Interviewer: How does a nanobody grip a stretch of strands and loops where acidic side chains, hydrophobic groups and polar backbone lie side by side? That is the problem at this site on osmotically inducible protein OsmC from Bacteroidota.

The target is: MEQIIKVSAVTGTEPYATRVTAANHQLVLDEPATSGGKDLGATPSQTLCAALASCIGITLRMYANRKEWDTGDIAVEVELDRSGTTPVFTIGLSYSKPLSQEMVDRLQVIAGKCPVHKLLHHGNTFRYQ

The starting nanobody is: QVQLQESGGGLVQAGESLRLSCAASGGTFSRYVMGWFRQAPGKEREFVASIGRFGAVIYAMDFVKGRFTISRDNSKNTLYLQMNSLKPEDTAVYYCAANRKYTSVANEELYDYWGQGTQVTVSS

Predicted complex (target, then binder):
């Protein structure tokens, strides 16, 4: 398990396409036109939600494989509501195969154990160098 | 409670396309996970595709994926199924369905609301 994760991002002088590198992978983030961007990629907030959704999906796939449960496809939807004092993530989980209620309930518990979920749940320390 | 009405079915030649619509009324469409099912003559109703509240899609395996595209427009309270490269085996009555819960989306028993269906007939 990788204990230290490194990512770089470069925003040029033009609004607001930002090239992100994670190991040998690259993606572009941006803002929509209504925020002055060019809509060339997902926003940072959308990407945060995508990290959570994919972390849950991967964690559920690993767990279901260990249990030899046939879930079919696993779909994860994440809504982030920032309108109130405390932001709220709402998470929906769907499966393409029939599962018992006990399996569905167990998978919901396991979803909360994914690493990104844990990081978002706990307080974090930020340091500038 | 939500009421669903399909439209857009008809008779087409193999290789052609159709777009089905499902209009929702009487409820809050954006709160539902939506699905398409179909029933061919003499067969049990089968899952075609589902779409979550925020657009996550699941297709029945294999040759439905790539030919069919499920979508939704919450501002118009409408669910769509774009069907391309139609084949005679796609002949069926197509139903839209709605479910408030995230669950096993291929299990038709978990959908609370259903449309009346629209006939799609694909001739060779």
């Amino acid at each position: 398990m990788e204990q230290i994760i490194k990512v770089s991002a470069v925003t040029g002088t033009e609004p607001y396409a930002t090239r992100v590198t994670a190991a040998n992978h690259q993606l572009v983030l941006d803002e929509p036109a209504t925020s002055g961007g060019k809509d060339l990629g997902a926003t940072p907030s959308q990407t945060l939600c995508a990290a959570l959704a994919s972390c849950i999906g991967i964690t559920l796939r690993m767990y279901a494989n260990r249990k030899e449960w046939d879930t079919g496809d696993i779909a994860v939807e994440v809504e982030l509501d920032r309108s109130g004092t405390t932001p709220v993530f709402t998470i929906g989980l769907s499966y393409s195969k029939p599962l018992s209620q006990e399996m569905v309930d167990r998978l919901q518990v396991i979803a909360g154990k994914c690493p990104v979920h844990k990081l978002l749940h706990h307080g974090n320390t930020f340091r500038y160098q | 409670q939500v009421q669903l009405q399909e439209s857009g079915g008809g008779l087409v030649q193999a290789g052609e396309s159709l777009r089905l619509s499902c209009a929702a009324s009487g409820g809050t469409f954006s709160r539902y996970v939506m699905g398409w099912f179909r029933q061919a003559p003499g067969k049990e109703r089968e899952f075609v595709a589902s779409i979550g509240r925020f657009g996550a899609v699941i297709y029945a395996m294999d040759f439905v994926k790539g030919r069919f595209t499920i979508s939704r427009d919450n501002s118009k309270n409408t669910l769509y199924l774009q069907m391309n490269s139609l084949k005679p085996e796609d002949t069926a009555v197509y139903y839209c369905a709605a479910n408030r819960k995230y669950t096993s989306v291929a299990n038709e028993e978990l959908y609370d609301y259903w449309g009346q269906g629209t006939q799609v007939t694909v001739s060779s």

Designer: All structures and outcomes here are computed, not measured. Numbering runs sequentially along each chain, with no antibody scheme. Every swap is in the binder, and each variant builds on the reference, our best design so far.

Interviewer: Which way does binding move with Ala56Tyr and Ile58His, in CDR2?

Designer: Downward, in the prediction. Tyr56 adds contact with target Ala75. His58 hydrogen-bonds to target Ser94 and reaches Asp73, but leaves Ala75 and Tyr95. Binder Arg53 also loses its backbone bond to target Glu77, so the gains may not cover the losses.

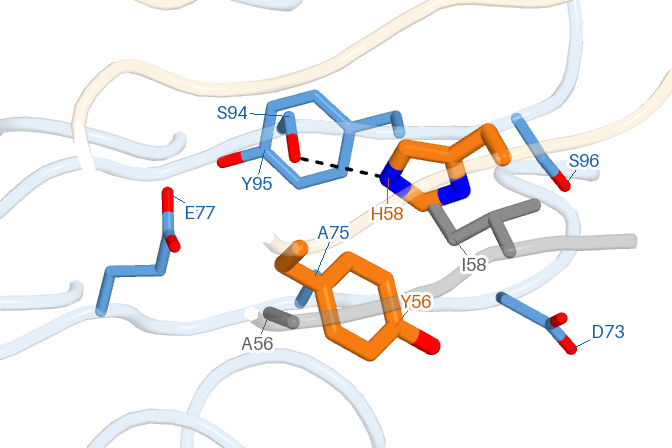
Ala56Tyr and Ile58His near target Ala75, Glu77 and Ser94, with old side chains gray, new ones orange and target residues blue. Dashes in these pictures mark polar contacts in a single prediction; some don't hold up in repeat predictions, and the text doesn't count them.

Interviewer: Do Gly52His and Ile58Met make a weaker binder?

Designer: No, predicted binding is about unchanged. Where glycine only grazes target Glu77, His52 rests against it and hydrogen-bonds to Ser94. Met58 extends to target Asp73 and Ile74. The extra contact brings no clear benefit, so the reference stays.

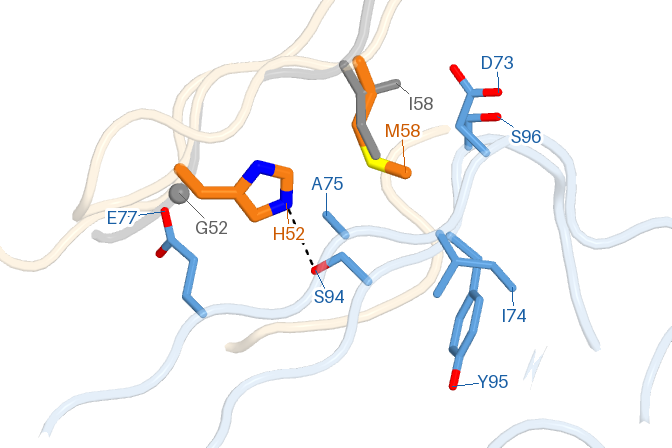
Gly52His and Ile58Met with target Asp73, Ile74, Glu77 and Ser94.

Interviewer: After Gly52Arg and Ser104Tyr, does binding go down?

Designer: Yes, it is predicted to fall sharply. Both swaps add bulk, and one removes a CDR3 serine that bonds to the target backbone at Lys97 and Leu99. The complex cannot be modelled reliably, so contacts offer no explanation.

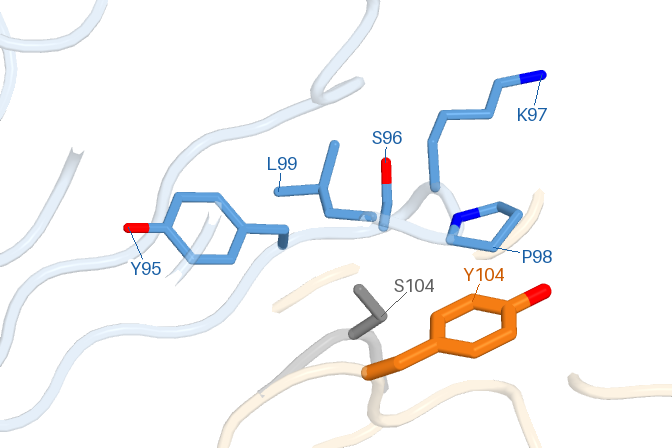
Ser104Tyr with target Lys97, Pro98 and Leu99.

Interviewer: Do Thr103Gly and Leu110Ser, in CDR3, weaken or strengthen the association?

Designer: They strengthen it in the model, and both enter the reference. Gly103 keeps threonine's backbone pairing with target Tyr95 and extends it to Leu93, perhaps because shedding the side chain lets the backbones approach. Position 110 makes no lasting contact either way, though this variant cannot separate the swaps.

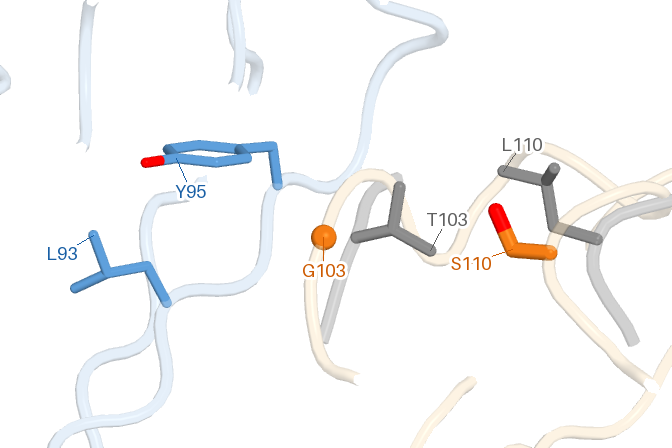
Thr103Gly and Leu110Ser with target Leu93 and Tyr95.

Interviewer: What direction does binding take with Tyr102Ser and Asn107Trp, also in CDR3?

Designer: It is predicted to deteriorate. Tyr102 hydrogen-bonds to target Glu77 and lies against Glu77, Gly92 and Leu93; the short serine touches and bonds only to Leu93. Trp107 gains contact with target Pro98, which may not compensate for the missing ring.

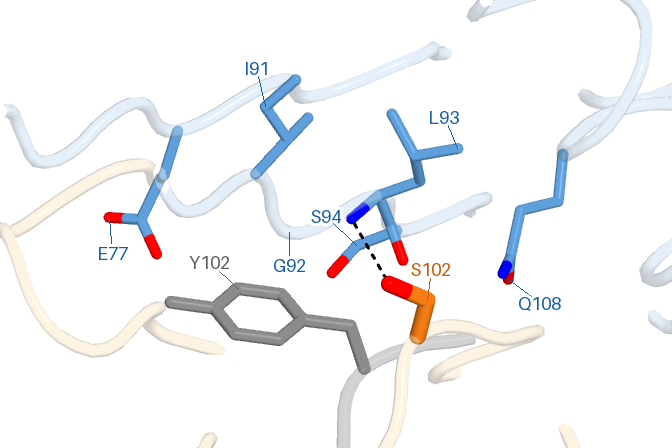
Tyr102Ser with target Glu77, Gly92 and Leu93.

Interviewer: Does Arg53Lys, in CDR2, make the binder weaker?

Designer: No, computed binding is much the same, and arginine stays. This position bonds to target Glu77 through its backbone, which lysine does too while keeping the positive charge.

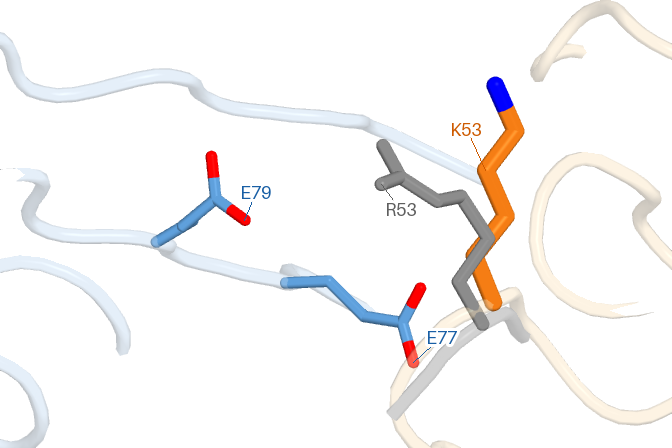
Arg53Lys with target Glu77 and Glu79.

Interviewer: After Gly103Ile and Asn107Thr, does binding drop?

Designer: Yes, the prediction drops. Ile103 touches target Val104 but loses the pairing with Leu93, while Thr107 only brushes target Pro98. Binder Gly55 and Ala56 also lose their bonds to target Glu77, suggesting a shift that spreads to CDR2.

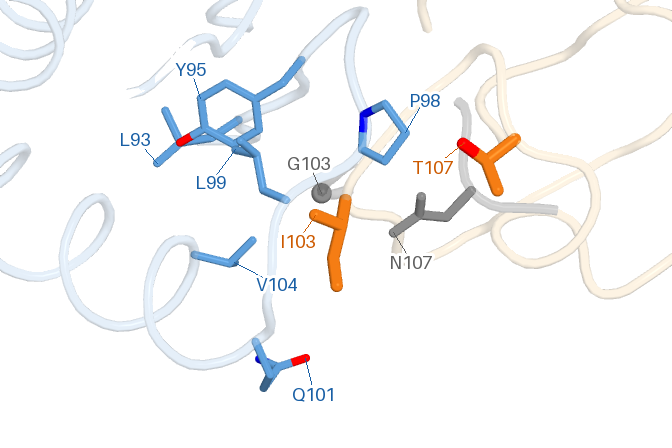
Gly103Ile and Asn107Thr with target Leu93, Tyr95, Pro98 and Val104.

Interviewer: Do Phe54Tyr and Tyr102Pro weaken or strengthen binding?

Designer: They are expected to weaken it. In CDR2, Tyr54 gains a hydrogen bond to target Glu79 but loses contact with Val78. Pro102 has neither aromatic ring nor hydroxyl, and gives up the bond to target Glu77 and nearly all its packing, a plausible cost.

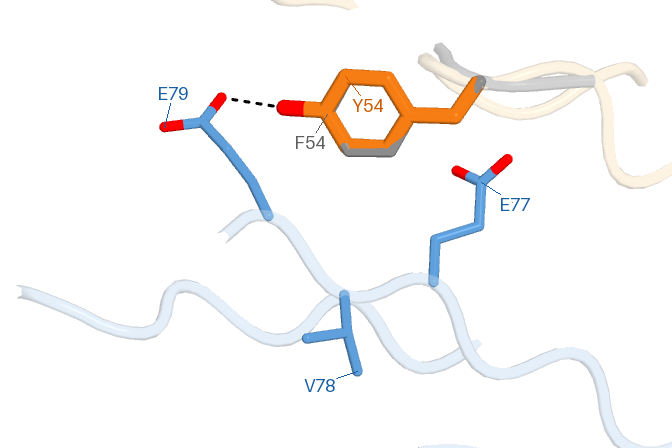
Phe54Tyr with target Glu77, Val78 and Glu79.

Interviewer: Which way does binding go with Tyr102Leu and Gly103Leu?

Designer: Steeply downward, by prediction. Both leucines merely skim the surface. Tyrosine's bond to target Glu77 disappears, as does glycine's pairing with Leu93 and Tyr95. Hydrophobic bulk seems a poor substitute for those hydrogen bonds.

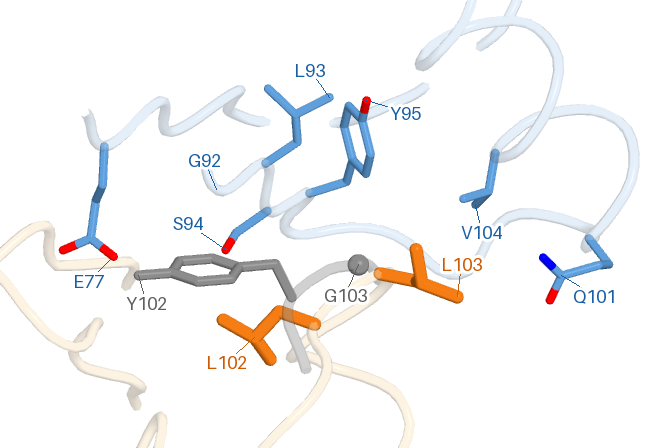
Tyr102Leu and Gly103Leu with target Glu77, Leu93 and Tyr95.

Interviewer: Do Gly52Leu and Ser110Leu make a weaker binder?

Designer: No, a stronger one in the model, and it becomes the reference. Leu52 settles against target Glu77 and Ser94, apparently filling space that glycine leaves empty, and binder Gly103 gains a backbone bond to that serine. The restored Leu110 still has no stable contact, but its contribution cannot be excluded.

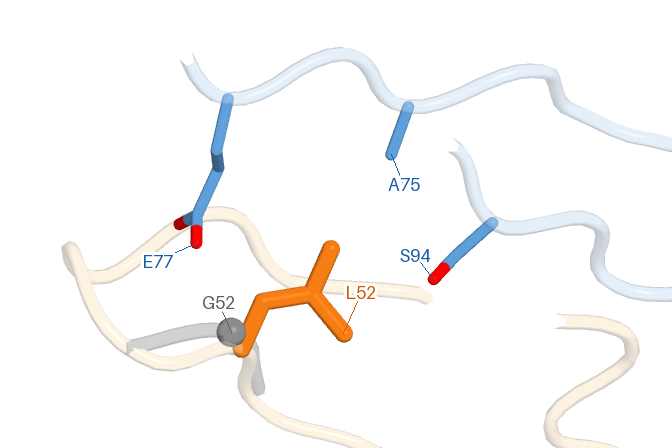
Gly52Leu with target Ala75, Glu77 and Ser94.

Interviewer: After Gly103Arg, does binding go down?

Designer: Yes, predicted binding falls a long way. Arg103 keeps the backbone pairing with target Leu93 but loses the bonds to Ser94 and Tyr95. This swap stands alone, so it supports the idea that a side chain here obstructs the pairing.

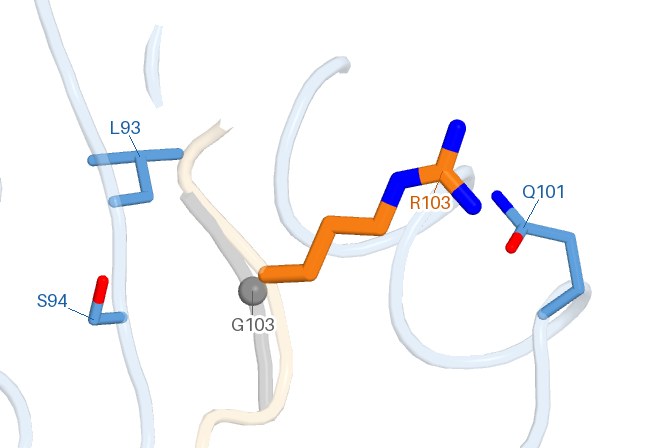
Gly103Arg with target Leu93, Ser94 and Gln101.

Interviewer: Do Tyr102Ile and Gly103His weaken or strengthen the association?

Designer: They weaken it greatly in the prediction. Ile102 loses tyrosine's packing and its bond to target Glu77. His103 meets target Val104 but no longer bonds to Leu93 or Ser94. Binder Arg53 gains a salt bridge to target Glu77, yet binder Gly55 and Ala56 lose their bonds to it, so both loops appear disturbed.

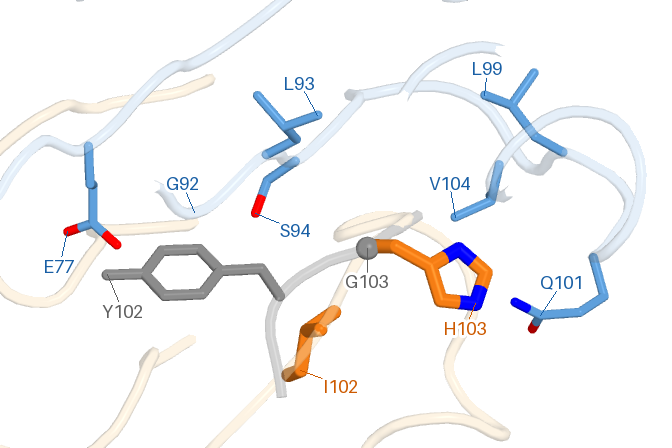
Tyr102Ile and Gly103His with target Glu77, Leu93, Ser94 and Val104.

Interviewer: What direction does binding take with Tyr59Thr and Ser104Tyr?

Designer: No clear direction is predicted, so the reference stands. In CDR2, Thr59 loses only a glancing contact with target Ser96. Tyr104 trades serine's bonds to the target backbone for packing along Ser96, Lys97 and Pro98, possibly an even exchange.

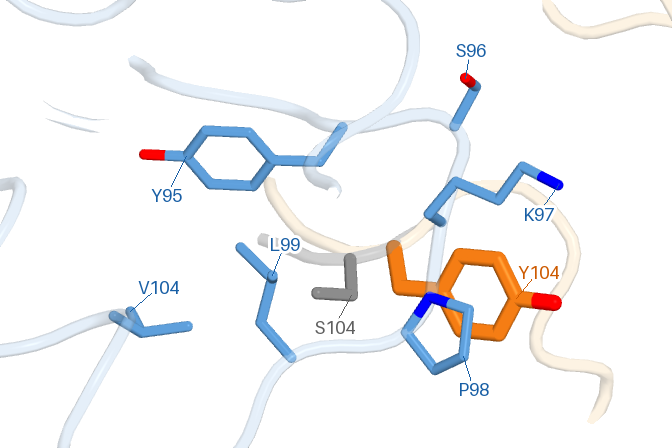
Ser104Tyr with target Ser96, Lys97 and Pro98.

Interviewer: Do Phe54Trp and Gly55Thr make the binder weaker?

Designer: No, modelled binding is about unchanged, and neither is kept. Trp54 loses contact with target Val78 and Glu79, but both positions retain their backbone bonds to Glu77, which may matter more.

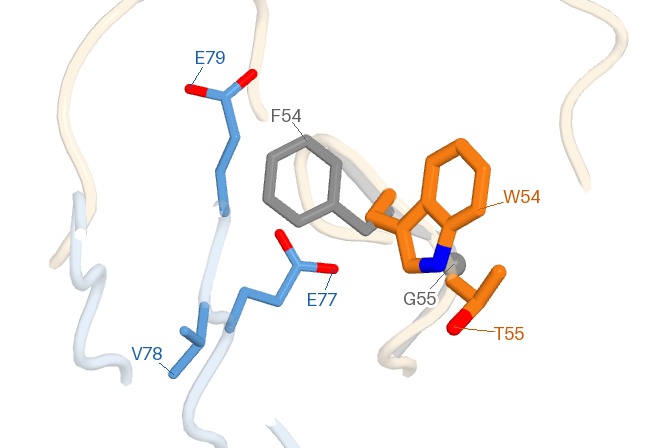
Phe54Trp and Gly55Thr with target Glu77, Val78 and Glu79.

Interviewer: After Ser104Asn, does binding decline?

Designer: Yes, it is computed to decline. Asn104 still bonds to the target backbone at Leu99 but not Lys97, and binder Val105 loses its pairing with target Tyr95. Since tyrosine gives up serine's bonds without evident harm, that neighboring loss is the likelier cause.

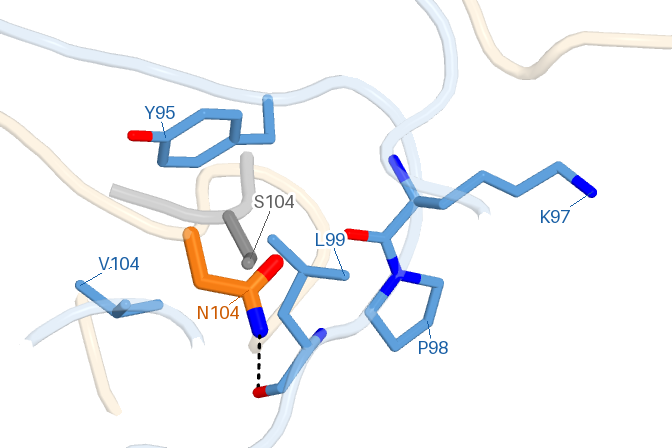
Ser104Asn with target Tyr95, Lys97 and Leu99.

Interviewer: Do Gly103Thr and Ser104Trp weaken or strengthen binding?

Designer: They weaken it, by prediction. Trp104 lies along target Ser96, Lys97 and Pro98, much as tyrosine does. Thr103 loses the bonds to target Leu93 and Ser94, which makes it the stronger suspect, though the swaps come together.

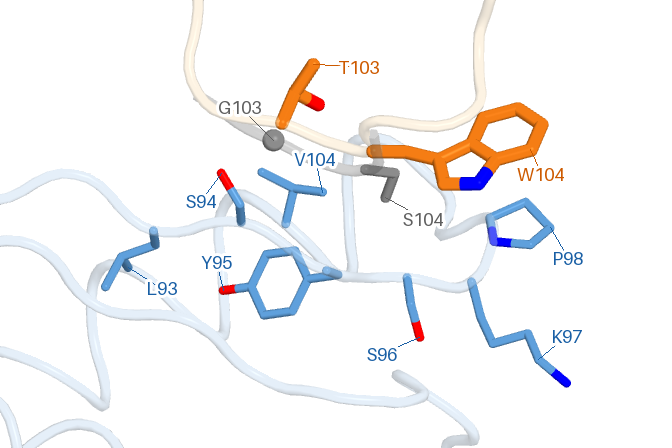
Gly103Thr and Ser104Trp with target Leu93, Ser94, Lys97 and Pro98.

Interviewer: Which way does binding move with Leu52Met?

Designer: It stays roughly level in the model, and leucine remains. Methionine is similarly sized and hydrophobic, and covers the same target residues, Glu77 and Ser94.

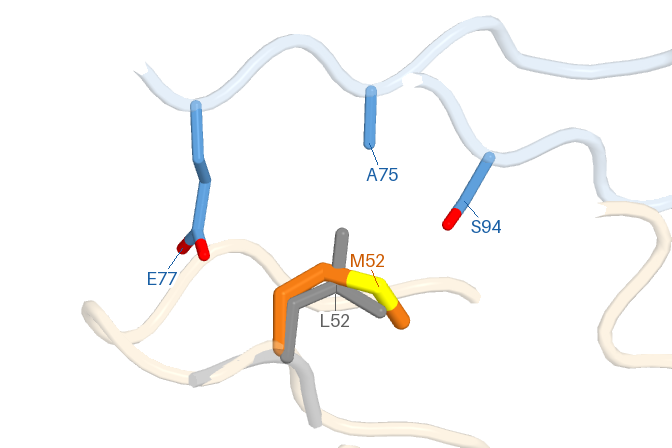
Leu52Met with target Ala75, Glu77 and Ser94.

Interviewer: Does Ile58Leu make a weaker binder?

Designer: No, a stronger one is predicted, and the swap is kept. Leu58 retains contact with target Ala75, Ser94 and Ser96 and adds Asp73 and Tyr95. Moving the branch outward may improve the fit. Reach alone may not explain it, since methionine, paired with His52, touches these residues without a gain.

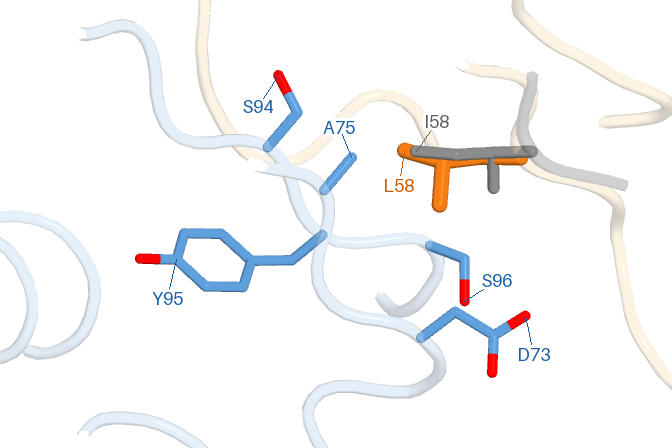
Ile58Leu with target Asp73, Ala75, Ser94, Tyr95 and Ser96.

Interviewer: Which design is best overall?

Designer: The one carrying Gly52Leu, Ile58Leu and Thr103Gly. It is predicted to bind far better than the start, with a confidently modelled interface.

Its sequence is: QVQLQESGGGLVQAGESLRLSCAASGGTFSRYVMGWFRQAPGKEREFVASILRFGAVLYAMDFVKGRFTISRDNSKNTLYLQMNSLKPEDTAVYYCAANRKYGSVANEELYDYWGQGTQVTVSS

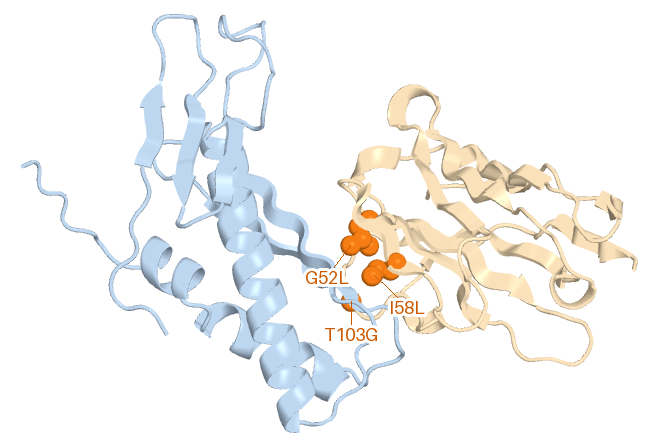
The final complex, with the target pale blue, the binder pale orange and side chains that differ from the start as orange spheres.

Interviewer: So what does this target want from a binder?

Designer: The predictions favor backbone hydrogen bonding with close packing around it. In CDR3, Gly103 pairs with target Leu93 and Tyr95, and binder Val105 also pairs with that tyrosine. Binder Tyr102 supplies a ring against target Gly92 and Leu93 and a hydroxyl for Glu77. At binder position 104, serine suits the target's loop backbone, and tyrosine appears tolerated.

In CDR2, the backbone of residues 53 through 56 holds target Glu77, with some freedom in the side chains at 53, 54 and 55. Medium hydrophobic residues are favored on either side: leucine or methionine at 52, and leucine at 58.

The predictions argue against a side chain at 103, asparagine at 104, and Tyr56 combined with His58. They also discourage replacing Tyr102, although that evidence comes only from paired swaps. Above all, they favor adding packing only where the backbone bonds to the target's strands survive.